User: My target is a CoA pyrophosphatase from Actinomycetes. What site does this 75-residue minibinder sit on?

Target sequence: MSGERPGSAAAAQDDTQAPGWLRDLAARAGRPEGTAPWARMLPPGGQPGHRQSAVLLLFAGSHPGDGSGVPADLSILLTERAHTLRSHPGQVSFPGGRAEPLDPDLTATALRETHEEVGVEPASVAVAGRLPPLSLVVSSHDVSPVLGWWARPGRAWAREPREVARVLQVPVADLAHPAHRFRVGHPGGWVGPAFQAEDLVVWGFTAMVLDGILRLGGWELPWDESDVRPVP

Starting binder: RRYGADYDEMRRVFRKVFYEVAAENLPDWGEEELEAMFEFFFRKFWDQVLKTGQENDDEDIESAIRFFLFMFGLL

Backbone model:
Amino acid sequence: MSGERPGSAAAAQDDTQAPGWLRDLAARAGRPEGTAPWARMLPPGGQPGHRQSAVLLLFAGSHPGDGSGVPADLSILLTERAHTLRSHPGQVSFPGGRAEPLDPDLTATALRETHEEVGVEPASVAVAGRLPPLSLVVSSHDVSPVLGWWARPGRAWAREPREVARVLQVPVADLAHPAHRFRVGHPGGWVGPAFQAEDLVVWGFTAMVLDGILRLGGWELPWDESDVRPVP
Amino acid sequence: RRYGADYDEMRRVFRKVFYEVAAENLPDWGEEELEAMFEFFFRKFWDQVLKTGQENDDEDIESAIRFFLFMFGLL
């Protein structure tokens, strides 16, 4: 193995591992105390659903430090759904999609779909792990969030405009900012977390994942949990 | 037509609207899976009807069903 020492064949190891803080986040998310924000969406008894999808939570920028706040340039990549989609056009989501037979695993699904949708090269991403699969209690459809670090950042754009209207690289500090956090409610009685991201409201599945990420990352600030707004 | 706190009537209408939305949006889902989903969504919806006393029409019911589908990553 070549190290960084001069004269030892001059080879240096690329750091293909995700940063330690992100690997620690993935590990914490897999523990019982770390799943509380989405516990009602975990598959019963750990059984995989018949239908599998994966999404990529792609972080980039500066690494957070111990006990400090979130760096201003630590970001996560989100998409605005294409306005021509049948369901919830213009909603904000992570890039991702359904598993296909040629995918060797759900990490590969997340990377493939992200490349197709927004042009991020799979080889530019260092994968840290996955959150537990999330589904309805009685659903047979699992969504596996994959945690990734954009080790070699490049261009991200609406490469598949039939699915993506816009790519957003949203500062995690902006998501954590109390002025950008609220809840959305529906007359059917459900109330869930929401975030203002630029001119868009993030809610639903994506917001539930982000809410848990902020909590597990230690990035949550006090915010007005009584601010409940109608679904946009 | 608006529906109130009559459980059997509301359940019947909610089921009708649910299966209409599911036919459009979840064509790959089997009847047993859809029925379980219907039961889960209706329970949440009915709890809200009891809490608020608000009446709902077909459009209100459809909106609630689409909201639940989106919240759980199915839309």
């Amino acid at each position: 193995m070549s190290g960084e020492r001069p004269g030892s064949a001059a080879a240096a190891q690329d750091d293909t591992q995700a940063p330690g803080w992100l690997r620690d986040l993935a590990a914490r998310a897999g523990r019982p105390e770390g799943t509380a924000p989405w516990a009602r969406m975990l598959p019963p008894g750990g059984q995989p659903g018949h239908r599998q999808s994966a999404v990529l939570l792609l972080f980039a920028g500066s690494h957070p430090g111990d006990g400090s706040g979130v760096p201003a340039d630590l970001s996560i990549l989100l998409t605005e759904r294409a306005h021509t989609l049948r369901s919830h056009p213009g909603q904000v989501s992570f890039p991702g999609g359904r598993a296909e037979p040629l995918d060797p695993d759900l990490t590969a699904t997340a990377l493939r779909e992200t490349h197709e949708e927004v042009g991020v090269e799979p080889a530019s991403v260092a994968v840290a792990g996955r959150l537990p699969p999330l589904s309805l209690v009685v659903s047979s459809h699992d969504v596996s969030p994959v945690l990734g670090w954009w080790a070699r950042p490049g261009r991200a754009w609406a490469r598949e405009p039939r699915e993506v209207a816009r790519v957003l690289q949203v500062p995690v500090a902006d998501l954590a900012h109390p002025a950008h956090r609220f809840r959305v409610g529906h007359p059917g009685g459900w109330v869930g977390p929401a975030f203002q991201a630029e001119d868009l409201v993030v809610w639903g599945f994506t917001a539930m994942v982000l809410d848990g990420i902020l909590r597990l990352g230690g990035w949550e600030l006090p915010w007005d949990e009584s601010d409940v707004r109608p679904v946009p | 037509r608006r529906y109130g706190a009559d459980y059997d009537e509301m359940r019947r209408v909610f089921r009708k609207v649910f299966y209409e939305v599911a036919a459009e949006n979840l064509p790959d889902w089997g009847e047993e899976e859809l029925e379980a989903m219907f039961e889960f969504f209706f329970r949440k919806f009915w709890d809200q009807v009891l809490k608020t006393g608000q009446e709902n029409d077909d459009e209100d019911i459809e909106s609630a069903i689409r909201f639940f589908l989106f919240m759980f990553g199915l839309l």

Model: The site is mostly strands and loops, with aromatic and aliphatic side chains, several glycines and a few arginines. All structures and outcomes here are computed rather than measured, so real binding may differ. Each design is compared with the reference, meaning the best design so far, initially your starting binder.

User: What does the swap E24D do?

Model: Glu24, in the binder's first helix, forms a salt bridge with the target's Arg86. With aspartate, the design is expected to be a weaker binder. It cannot be placed reliably on the target, so its contacts are unknown. The shorter side chain may reach less well or favor the helix less. Glu24 stays.

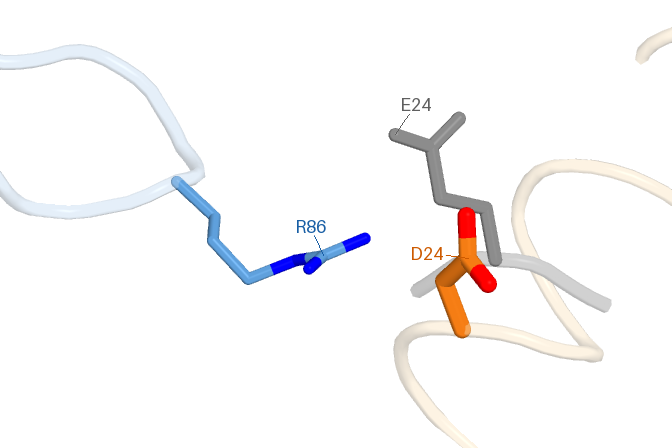
E24D laid onto the reference pose near target Arg86, with the old side chain gray, the new one orange and target residues blue. The close-ups each come from a single predicted structure, whose polar contacts are dashed; the description keeps to bonds found in a majority of the models.

User: What about F67W?

Model: Phe67, in the third helix, rests against the target's His186, Trp190, Trp203 and Val231. This design is expected to be a much stronger binder and becomes the reference. Tryptophan keeps those partners and adds Val184, Gly185 and Val191, so its larger ring probably fills a pocket that phenylalanine leaves partly empty.

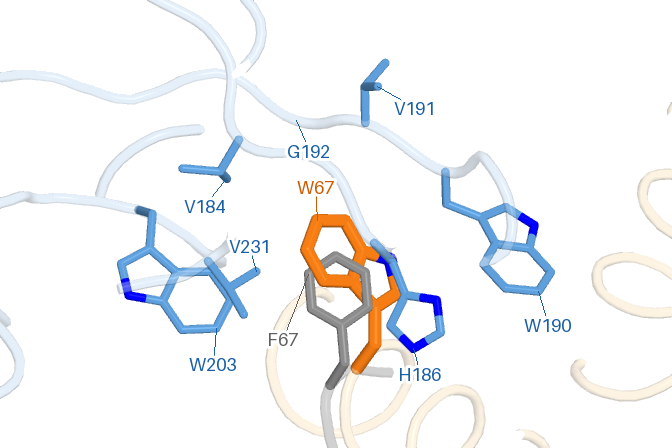
F67W among target Val184, His186, Trp190, Val191, Trp203 and Val231.

User: And F70V, on the same helix?

Model: Phe70 touches the target's His88, Gln91, Trp203 and Gly204. A stronger binder is expected, and Val70 joins Trp67 in the reference. Of those contacts valine keeps only Trp203, but its backbone now hydrogen bonds to the backbone of target Phe205. A smaller side chain may let the two main chains approach.

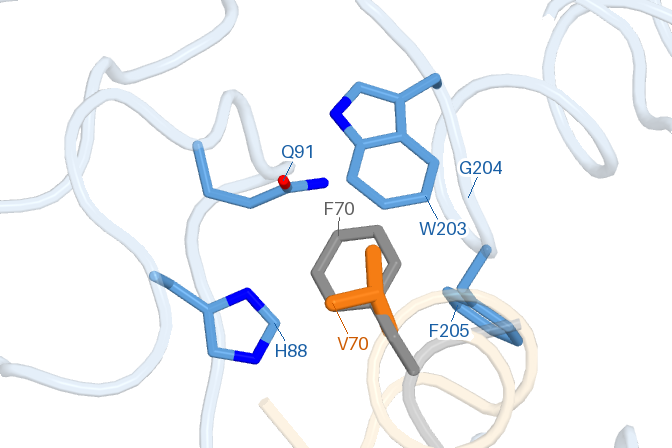
F70V with target His88, Gln91, Trp203, Gly204 and Phe205.

User: How does A36T fare?

Model: Ala36, in the second helix, only grazes the target's Val138. Predicted binding is about the same, so the reference stands. Threonine grazes that valine too, while binder Glu24 loses contact with target Arg86, and binder Phe40 with Val138. Position 36 seems too peripheral for a little extra bulk to matter.

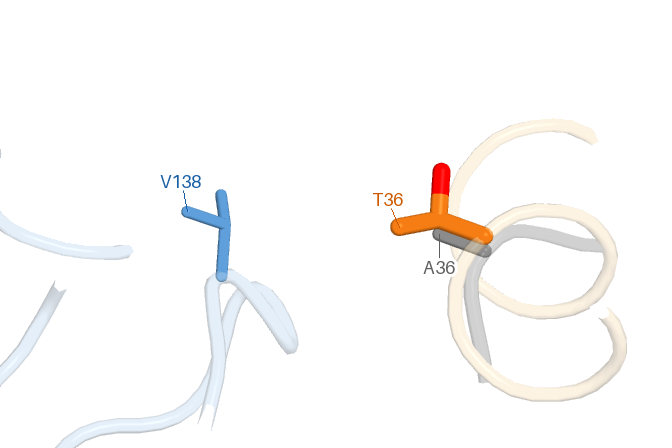
A36T beside target Val138.

User: What if it is A36I instead?

Model: The swap starts from the same alanine, lightly touching target Val138. It is expected to give a comparable binder, and Ala36 is retained. Isoleucine brushes the target's Val137, Val138 and Ser140, probably burying too little surface to benefit from being more hydrophobic.

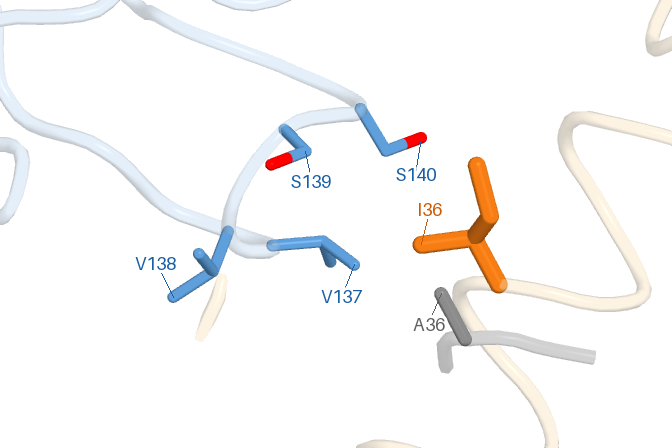
A36I with target Val137, Val138, Ser139 and Ser140.

User: What happens with N25Q?

Model: Asn25, in the first helix, has no consistent partner on the target. Expected binding hardly changes, and the swap is not kept. Glutamine reaches target Arg86, and binder Leu75 gains a backbone hydrogen bond with target Gln91, but binder Glu24 loses its contact with Arg86. The gains and the loss may cancel.

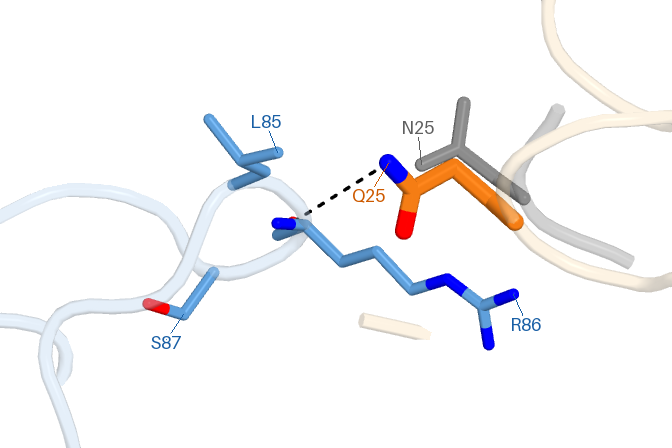
N25Q near target Leu85, Arg86 and Ser87.

User: And E24W?

Model: In the current reference, Glu24 lies against the target's Arg86. This design is expected to be a much weaker binder, so glutamate remains. No dependable bound arrangement emerges. Since both a shorter acid and a bulky aromatic fare worse, glutamate's length and charge may matter together. Yet other designs lose the Arg86 contact without penalty, so that contact cannot be the whole explanation.

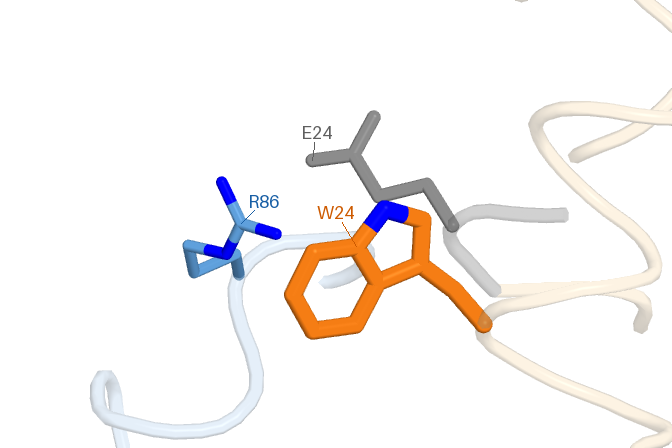
E24W laid onto the reference pose beside target Arg86.

User: What does A64G do?

Model: Ala64, in the third helix, makes a backbone hydrogen bond with the target's His186 and sits against Trp190. A much weaker binder is expected from glycine, and alanine stays. The binder's placement becomes uncertain. Removing the methyl group plausibly costs both packing and helix stability, because glycine makes a backbone more flexible.

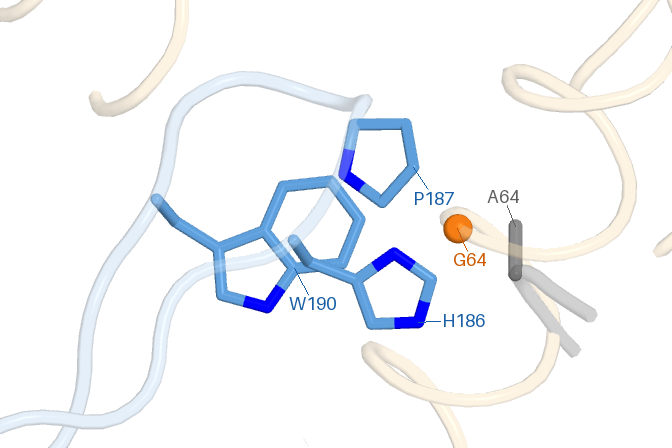
A64G with target His186, Pro187 and Trp190.

User: How about D28E?

Model: Asp28, in the loop after the first helix, has a backbone hydrogen bond with target Arg51. The design is expected to bind about as well as the reference, which is unchanged. Glutamate keeps that bond and adds a salt bridge with target Arg98, while binder Glu24 loses touch with Arg86. Salt bridges often yield little when water competes for the charges, which may apply here.

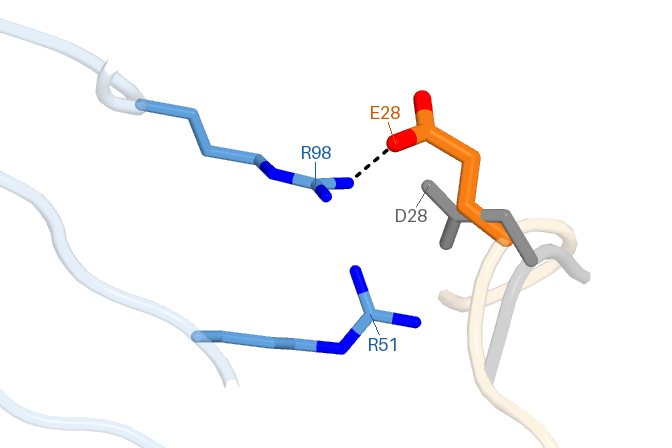
D28E with target Arg51 and Arg98.

User: What comes of F72A?

Model: Phe72, in the third helix, leans on the target's Leu136. The alanine version is expected to be a stronger binder and becomes the reference, keeping Trp67 and Val70. Ala72 only skims target Val137 and Phe205, so new contacts do not explain the gain. Perhaps the large ring hinders the seating of the rest of the helix.

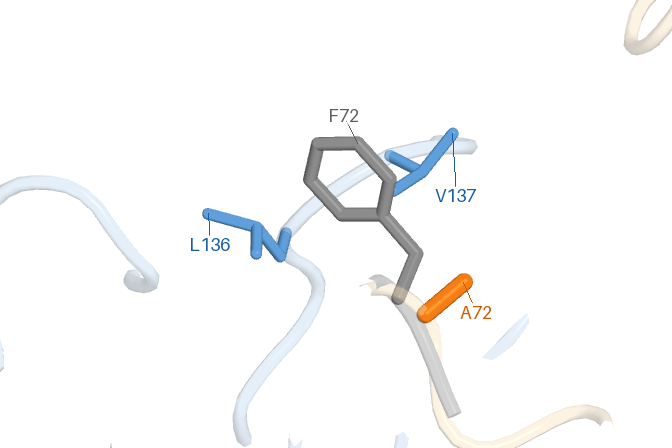
F72A near target Leu136 and Val137.

User: And F45N?

Model: Phe45, in the second helix, presses against the target's Trp190. Here the expectation is a much weaker binder, so Phe45 is kept. Asparagine still touches Trp190 and even hydrogen bonds to it. However, binder Phe68 loses its contact with that tryptophan, and binder Ser63 loses its backbone hydrogen bond with target His186. The phenyl ring probably supports a hydrophobic cluster in a way a small polar group cannot.

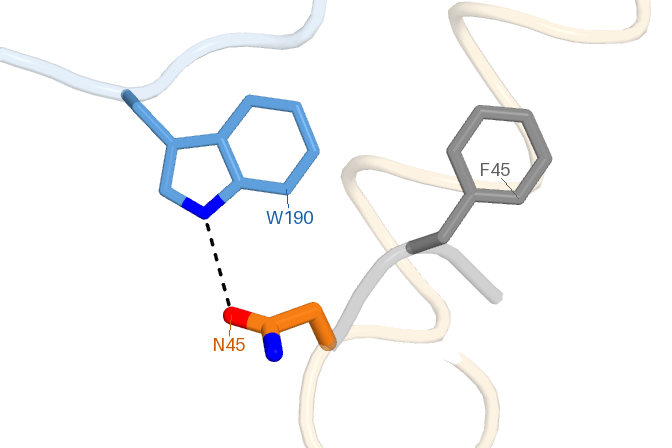
F45N beside target Trp190.

User: What is the effect of Q54A?

Model: Gln54, in the loop before the third helix, hydrogen bonds to the backbone of target Pro187. A binder of similar strength is expected, and the reference holds. Alanine makes no lasting contact with the target, which suggests that this hydrogen bond contributes little overall.

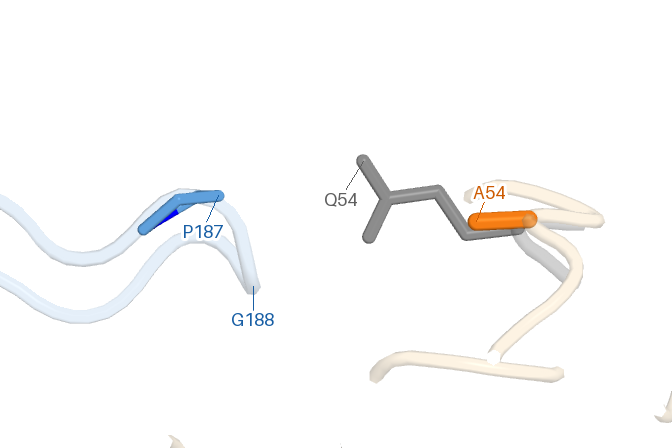
Q54A near target Pro187 and Gly188.

User: How does W29Y compare?

Model: Trp29, in the loop after the first helix, lies against the target's Arg51 and His141. Predicted binding is roughly level, and tryptophan stays. Tyrosine touches only Arg51, and binder Glu33 stops resting against that arginine. A smaller aromatic ring seems sufficient here despite the lost contacts.

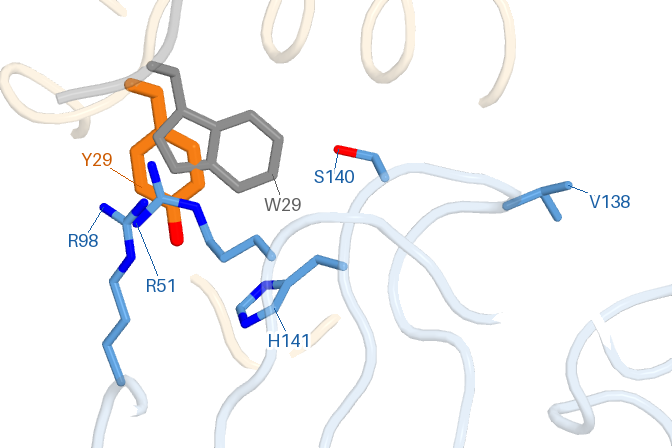
W29Y with target Arg51, Arg98, Val138, Ser140 and His141.

User: What about V70W?

Model: Val70 touches target Trp203 and shares a backbone hydrogen bond with Phe205. The design is expected to be a weaker binder, so valine remains. Tryptophan contacts the target's His88, Gln91 and Trp203 and hydrogen bonds to Gln91, but the bond to Phe205 is gone. Phenylalanine also lacks that bond, which suggests that large rings here hold the backbones apart.

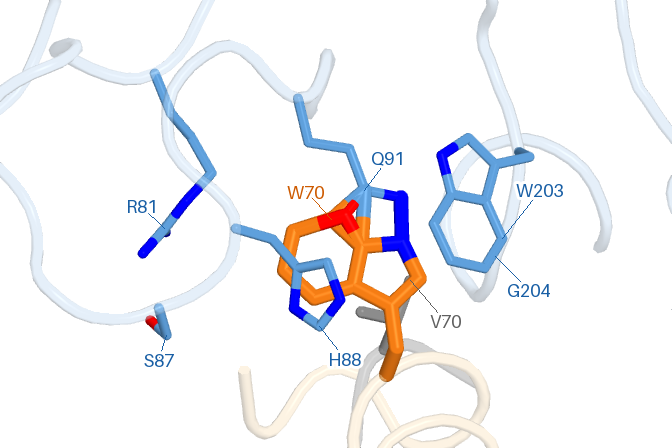
V70W among target Arg81, Ser87, His88, Gln91, Trp203 and Gly204.

User: And F68R?

Model: Phe68, in the third helix, sits against the target's Trp190. With arginine, a much weaker binder is expected, and the swap is dropped. The prediction settles on no trustworthy pose. Although arginine can stack on tryptophan, a charge here probably disrupts the hydrophobic packing around Trp190, or within the binder itself.

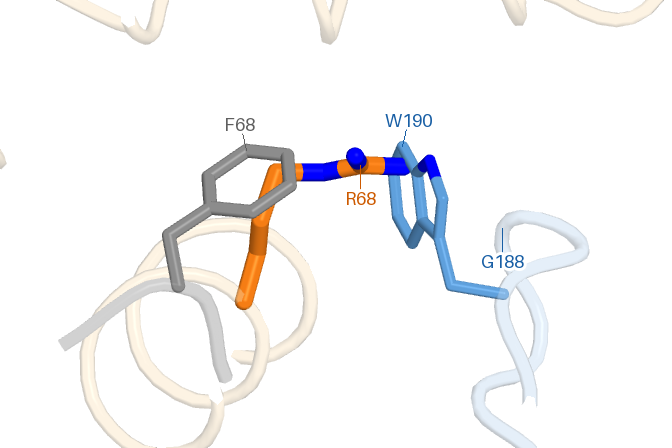
F68R laid onto the reference pose near target Gly188 and Trp190.

User: Which design ranks best overall?

Model: The one carrying F67W, F70V and F72A. It is expected to be a much stronger binder than the starting design, and its interface is predicted with confidence.

Its sequence: RRYGADYDEMRRVFRKVFYEVAAENLPDWGEEELEAMFEFFFRKFWDQVLKTGQENDDEDIESAIRWFLVMAGLL

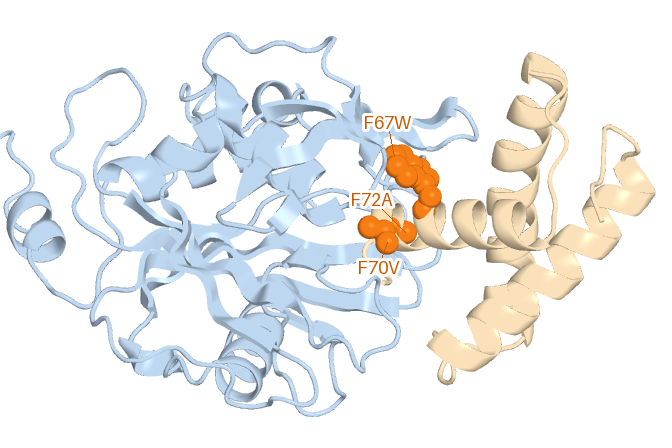
The whole final complex, with the target pale blue, the binder pale orange and the side chains changed by F67W, F70V and F72A as orange spheres.

User: So what does this target want from a binder?

Model: The predictions favor an interface built on the binder's third helix, with bulk in particular places. Position 67 suits tryptophan, whose broad ring lies among the target's His186, Trp190 and Trp203. Position 70 does best with compact valine, which appears to allow the backbone bond to target Phe205, and position 72 does better with alanine than with phenylalanine.

Around the target's Trp190, they favor nonpolar side chains: phenylalanine at binder positions 45 and 68, and alanine at 64. Glutamate is preferred at 24, though the reason is less clear. Binder Ser63 hydrogen bonds to target His186, and binder Met71 touches Gly204 and Met208, but no swap tests either. Positions 25, 28, 29, 36 and 54 tolerate the swaps tried without gaining from them.

The predictions argue against large rings at 70 and 72, polar or charged replacements at 45 and 68, glycine at 64, and aspartate or tryptophan at 24. They also caution against judging a swap by its added hydrogen bond alone, since at 45 and 70 a new one comes with the loss of a backbone bond and weaker expected binding.